User: What surface of the bacterial DUF5943 domain-containing protein does this minibinder cover?

Target: MTQAPQVPIEVDEETGRWSTDGLPMVYVPVHFFLNNHRAIESEIGVERYAQILYTAGYESAWTWCEAEASTHGLVGEDIFRHYLDRLSKRGWAKFTVRHLDPVELRATIEVRNSIFADDSQEESQDYMFTGWFAGAMDQITGKRGLAMCRQVRGETQEAEGLFEVSRRVQ

Starting binder: GDEEELEKKLRDFLDKLKKSNSSKAASVTVPVKNPKEAEIVDKYADKLLALAEKKGRKFFPMMREDKNGNETRTFTIR

The two are predicted to dock like this:
């Protein structure tokens, strides 16, 4: 069964610009993004590229969560859940919150059917998600640098799609 | 020992940032092999965060585990 996109898309007929909720958008096929992703990782290596993806993802998540919280009057864990819900509706993956404790800065997120799932060579892409989740957690506290995120490594494919947010400092 | 080298690397990075007026992004990557190294790294991460805030810049702590299971921390100031 297929459905129309569940996010509003607006097109300005005069300029041809697309937007969603006031944010400028562009609609691209997954292979466009993945081809760029692979090319950059190939040129600069996984360690450097992971750093870039994490920091960019963190800032994007922070900025988006801040704007949406203000626009919709969201606070606390509602910001985090709203963010993951919207990401799930934009084609990245299906994101499910398994655990969320914003007081302790702890969260467990399951990621399924990611656009990266069939690309076993792309190790750095996991750090885009870790950036998103750490940035979103920090935003609900109002302070940067408190949270970190890691992918849970395991023997099964399901374990590799599991991410944990935790405090940087114990 | 390894702890002294870890602390020196973090201190050198911190000192370099204190003296620099450059706006270019800077980062340092260090290993974390045990809880004692984690304590050292966290102490300097707090100092880096404070410095970034003083300079009006952003601090990004990243944890990475390589394919062999070795943990590293990368601290980026932008």
């Amino acid at each position: 069964m297929t459905q129309a996109p569940q996010v509003p898309i607006e097109v300005d007929e005069e300029t041809g610009r697309w937007s969603t909720d006031g944010l400028p958008m562009v609609y691209v096929p997954v292979h466009f993004f993945l081809n760029n992703h692979r090319a950059i990782e190939s040129e600069i290596g996984v360690e450097r590229y992971a750093q870039i993806l994490y920091t960019a993802g963190y800032e994007s998540a922070w900025t988006w969560c801040e704007a949406e919280a203000s626009t919709h009057g969201l606070v606390g864990e509602d910001i985090f859940r709203h963010y993951l819900d919207r990401l799930s509706k934009r084609g990245w993956a299906k994101f499910t919150v398994r655990h969320l404790d914003p007081v302790e800065l702890r969260a467990t997120i399951e990621v399924r059917n990611s656009i990266f799932a069939d690309d076993s060579q792309e190790e750095s892409q996991d750090y885009m998600f870790t950036g998103w989740f750490a940035g979103a957690m920090d935003q609900i506290t109002g302070k940067r640098g408190l949270a970190m995120c890691r992918q849970v490594r395991g023997e099964t494919q399901e374990a590799e799609g599991l991410f944990e947010v935790s405090r940087r400092v114990q | 020992g390894d702890e002294e080298e870890l602390e020196k690397k973090l201190r050198d990075f911190l000192d370099k940032l204190k003296k620099s007026n450059s706006s270019k992004a800077a980062s340092v990557t260090v290993p974390v092999k045990n809880p004692k190294e984690a304590e050292i790294v966290d102490k300097y991460a707090d100092k880096l965060l404070a410095l970034a805030e003083k300079k009006g810049r952003k601090f990004f702590p990243m944890m990475r585990e390589d394919k062999n299971g070795n943990e590293t921390r990368t601290f980026t100031i932008r």

Expert: It covers a helical face bearing target Q51, Y54, T55 and Y58, plus a neighboring strand and loops with M148 and R168. The binder's second strand lies across this patch, flanked by its other strands and second helix. Nothing here is measured in a lab: structures and outcomes alike are computed. Each mutant is compared with the reference, the best design so far.

User: What does D46F/R64S do?

Expert: Predicted affinity falls sharply, with no reliable placement of the binder. In the reference, helix residue D46 pairs with target R168, while strand residue R64 pairs with target E47 and rests against Y127. Neither replacement can form a salt bridge, though either could be responsible.

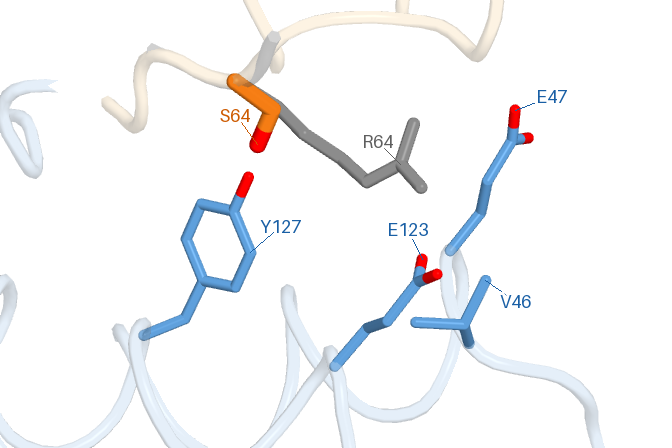
R64S overlaid on the reference pose near target E47 and Y127, with old side chains gray, new ones orange and target residues blue. Each close-up shows one of several predicted models, with close polar atoms joined by dashes; the text goes by what most predictions agree on, which may be fewer bonds.

User: And P61Q/M62F/R64K/R78K?

Expert: It scores far below the reference and yields no trustworthy complex. P61 normally touches target G145, M148 and R168, and M62 nestles among target A50, Q51, Y54 and Y127. A polar glutamine or rigid ring may fit poorly there, but the lysines confound that reading.

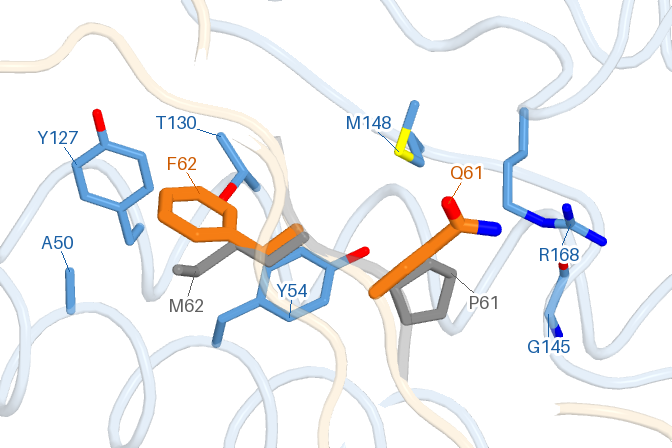
P61Q and M62F overlaid on the reference pose, near target Y54, Y127 and M148.

User: How about L49Q/R78Q?

Expert: Predicted affinity is essentially unchanged, so the starting design stays. On the second helix, L49 only grazes the target, whereas Q49 hydrogen-bonds to target R168 and the R144 backbone. On the third strand, Q78 gives up the hydrogen bond to target T55. These effects may cancel, or both be small.

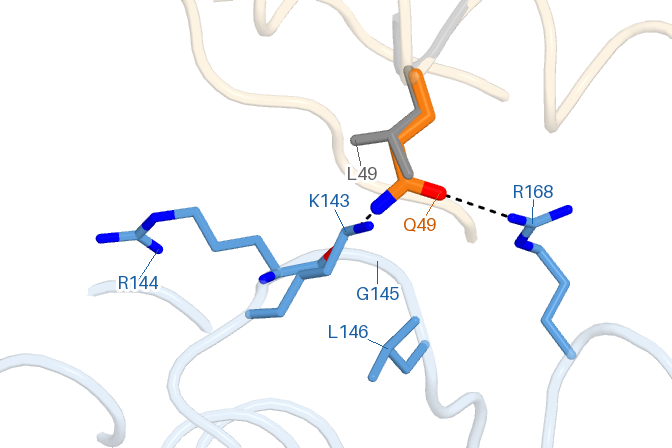
L49Q beside target R144 and R168.

User: What happens with S27E/M63A/R73M/R78K?

Expert: It is expected to hurt badly. On the first strand, E27 trades a hydrogen bond to target Q51 for a salt bridge with R48. A63 still touches target R150 but loses M148, while M73 and K78 preserve their predecessors' contacts. Lost packing may contribute, but with salt bridges also appearing elsewhere, the contacts do not readily explain so large a drop.

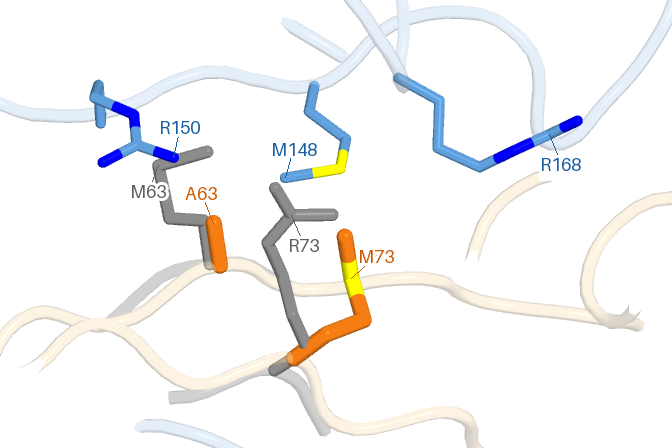
M63A and R73M near target M148 and R150.

User: What about L49A/F60P?

Expert: It is predicted to bind far more weakly, with no dependable pose. L49 makes little contact, but F60 lies against target T55 and Y58. Proline removes that ring and a backbone NH from the second strand, making it the likelier cause.

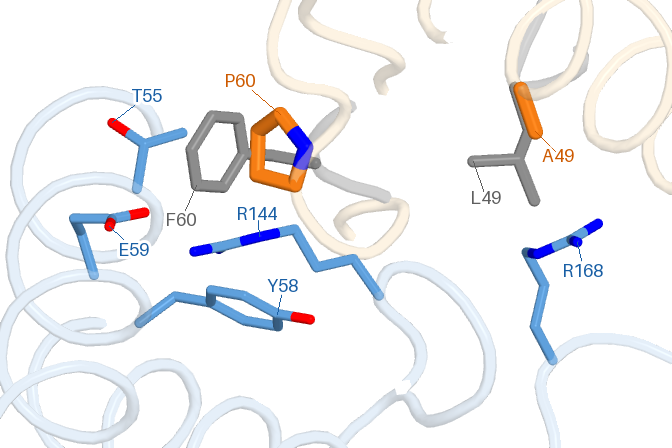
F60P and L49A overlaid on the reference pose, near target T55, Y58 and R144.

User: And F59V/R78F?

Expert: This scores far below the reference, and its placement is uncertain. Valine may be too short to cover target G145 as F59 does. F78 cannot hydrogen-bond to target T55, but the earlier Q78 mutant loses that bond without a net penalty, so its loss alone seems insufficient.

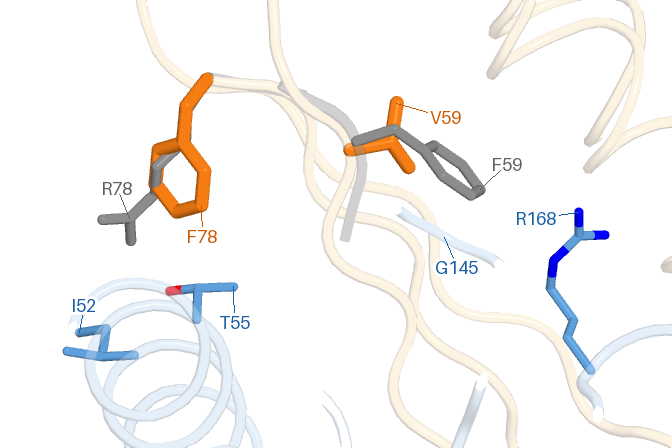
R78F and F59V overlaid on the reference pose, near target T55 and G145.

User: How does D42Y/K58F/F60E/R64E fare?

Expert: Predicted affinity drops steeply, leaving no credible pose. Binder D42 normally touches target V169, and K58 pairs with target E59. The mutant removes that pairing and puts acids where F60 packs and where R64 meets target E47. Charge repulsion is plausible, but no change is isolated.

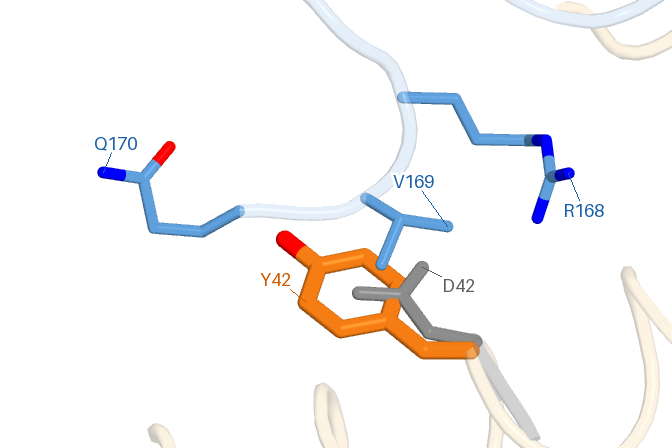
D42Y overlaid on the reference pose, beside target R168 and V169.

User: What does M63Y/R64A do?

Expert: It is expected to hurt greatly, and the model cannot settle on a binding arrangement. Tyrosine may crowd target M148 and R150, where M63 sits, while alanine probably cannot reach target E47 or Y127 as R64 does.

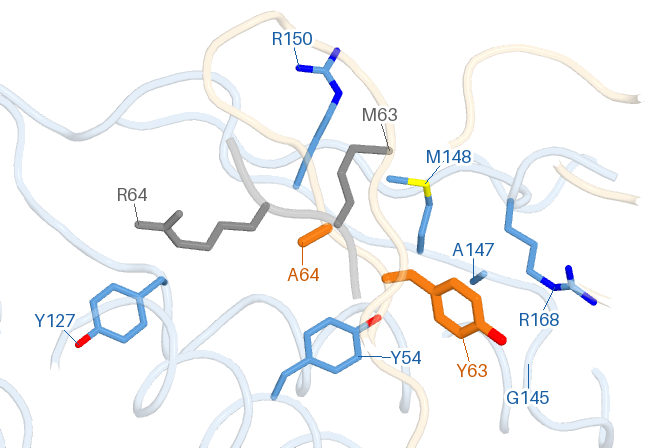
M63Y and R64A with target Y127, M148 and R150.

User: And F60Y/M63V?

Expert: Predicted affinity rises, and this becomes the reference. Y60 keeps the packing against target T55 and Y58 and adds a hydrogen bond to E59. V63, a branched residue suited to strands, still contacts target M148 and R150. Binder E71 also gains a salt bridge to that arginine. Either change could drive the gain.

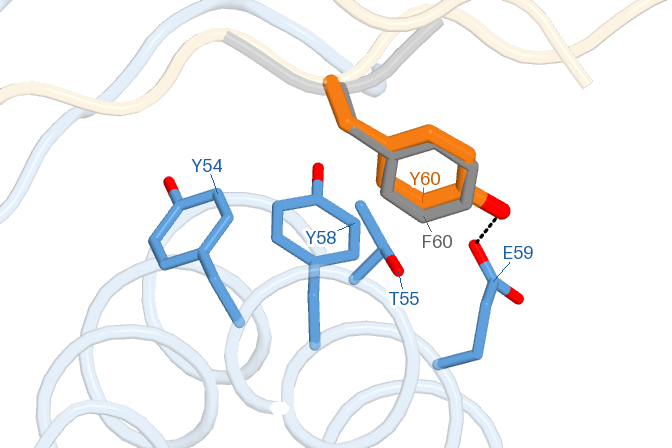
F60Y among target T55, Y58 and E59.

User: What about K19A/P35K/K58Y/F75L?

Expert: It scores above the reference and replaces it. Binder Y58 gives up the salt bridge with target E59 but packs on R144 without lysine's like-charge repulsion. K35, on the second helix, brushes target V169 and Q170. Binder E39 now reaches target V169, and binder D42 and R73 bond to target R168. Positions 19 and 75 make no lasting target contact before or after. The credit cannot be divided.

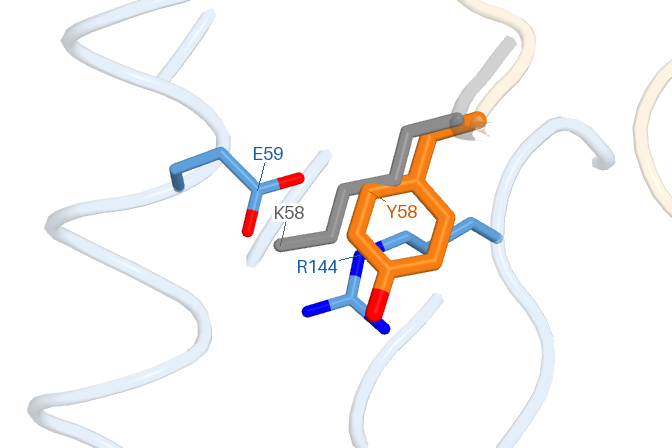
K58Y beside target E59 and R144.

User: How about K35E/Y58F?

Expert: It is predicted to bind more weakly. Binder F58 still packs on target R144, but E35 loses touch with the target. Binder E39 also leaves target V169, and binder R73 loses its bond to the target R168 backbone. This suggests the helix's seating matters, although the missing hydroxyl may too.

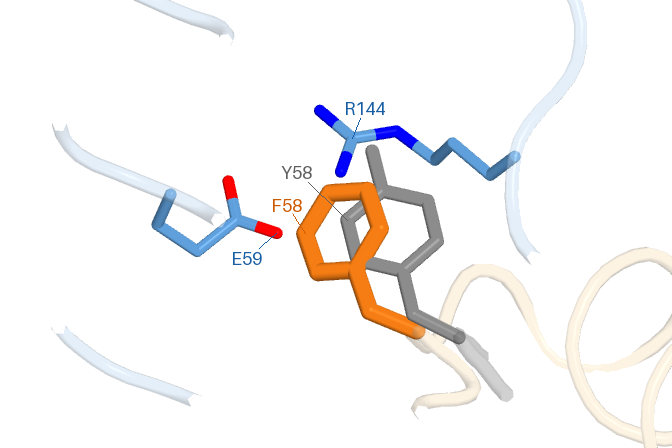
Y58F beside target E59 and R144.

User: And P61V/R64L?

Expert: It scores about level with the reference, which stays. V61 keeps the backbone hydrogen bond to target Y54 and contact with M148, but loses G145 and R168. Binder R64 pairs with target E123 in this reference; L64 drops that bridge and packs on target E47 and Y127. A positive charge there therefore seems dispensable.

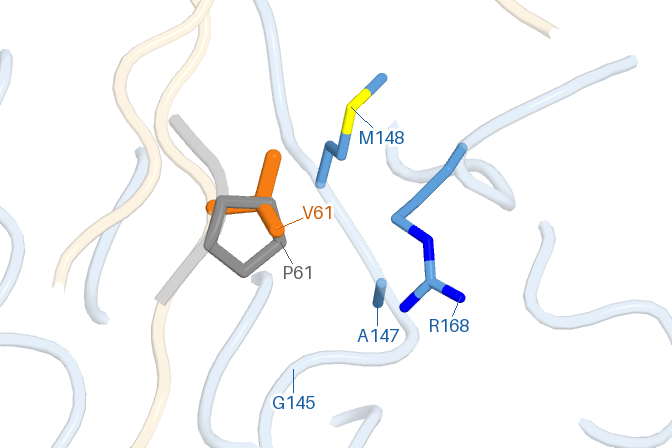
P61V near target G145, M148 and R168.

User: What does P61F/R78Q do?

Expert: It is expected to help and becomes the reference. F61 retains the backbone bond to target Y54 and lies against G145, M148 and R168, perhaps filling that space better than proline. Q78 loses the hydrogen bond to target T55 and only skims it. Since R78Q brings no net gain alongside L49Q, the ring is the likelier contributor.

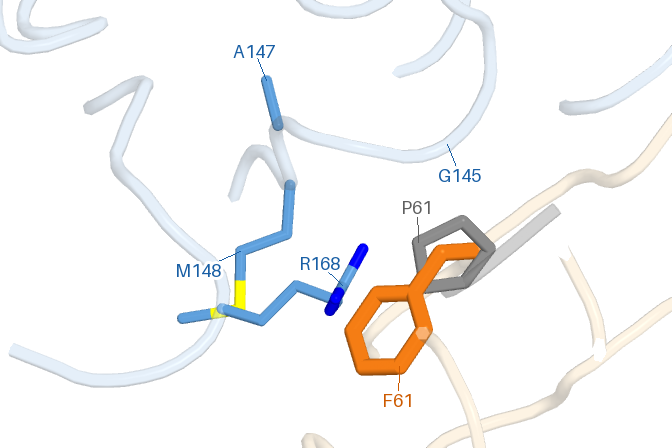
P61F among target G145, M148 and R168.

User: How does Y60F/E65Y fare?

Expert: Predicted affinity falls sharply, and the binder shifts. F60 now touches target I9 instead of T55, Y58 and E59. Position 65, on the second strand, exchanges its backbone bond to target Y127 for bonds to V11 and E13. Because F60 sits at the original site in the starting design, E65Y is the stronger suspect.

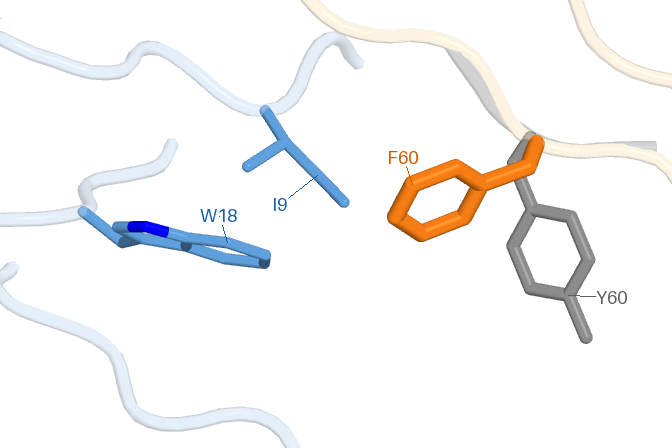
Y60F near target I9 and W18, with the old binder overlaid on the new pose.

User: And Y60H/V63T?

Expert: It scores below the reference and is not kept. H60 still packs on target T55 and Y58 and hydrogen-bonds to E59, while T63 still meets target M148 and R150. Binder K35 and E39, however, lose target V169. Both replacements are more polar and may pack less favorably, though the local contacts show no clear cause.

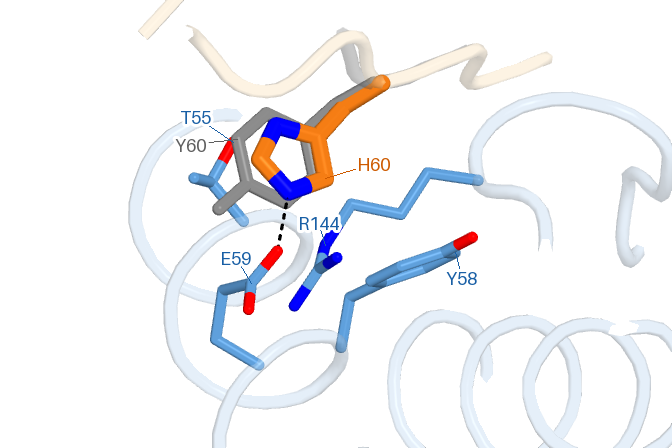
Y60H among target T55, Y58 and E59.

User: Which design comes out best, and what does this target want?

Expert: The best carries F60Y/M63V, K19A/P35K/K58Y/F75L and P61F/R78Q. It is predicted to bind far more tightly than the start, with a confidently modelled interface.

Final binder: GDEEELEKKLRDFLDKLKASNSSKAASVTVPVKNKKEAEIVDKYADKLLALAEKKGRYFYFMVREDKNGNETRTLTIQ

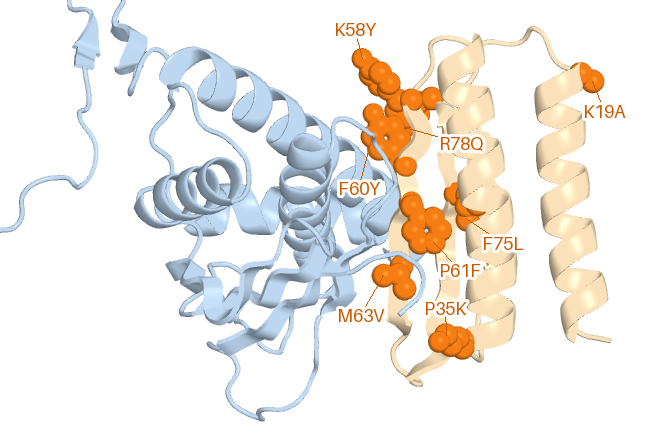
The final complex, with the target pale blue, the binder pale orange and changed side chains as orange spheres.

The predictions favor a largely aromatic and hydrophobic second strand, though the changes are only assessed in combination. Binder Y58 meets target R144, and F59 covers target G145. Binder Y60 packs on the target helix and bonds to its E59. Binder F61 and V63 lie against target M148, while M62 and a sizable side chain at 64 contact target Y127.

Around that core, the favored design places acids opposite target bases: binder D42 and D46 at R168, E53 at K143, and E71 at R150. It also keeps binder K35 and E39 against target V169.

The predictions argue against proline or an acid at binder position 60, alanine or tyrosine at 63, very small or acidic residues at 64, and tyrosine at 65. Extra salt bridges alone do not ensure higher predicted affinity.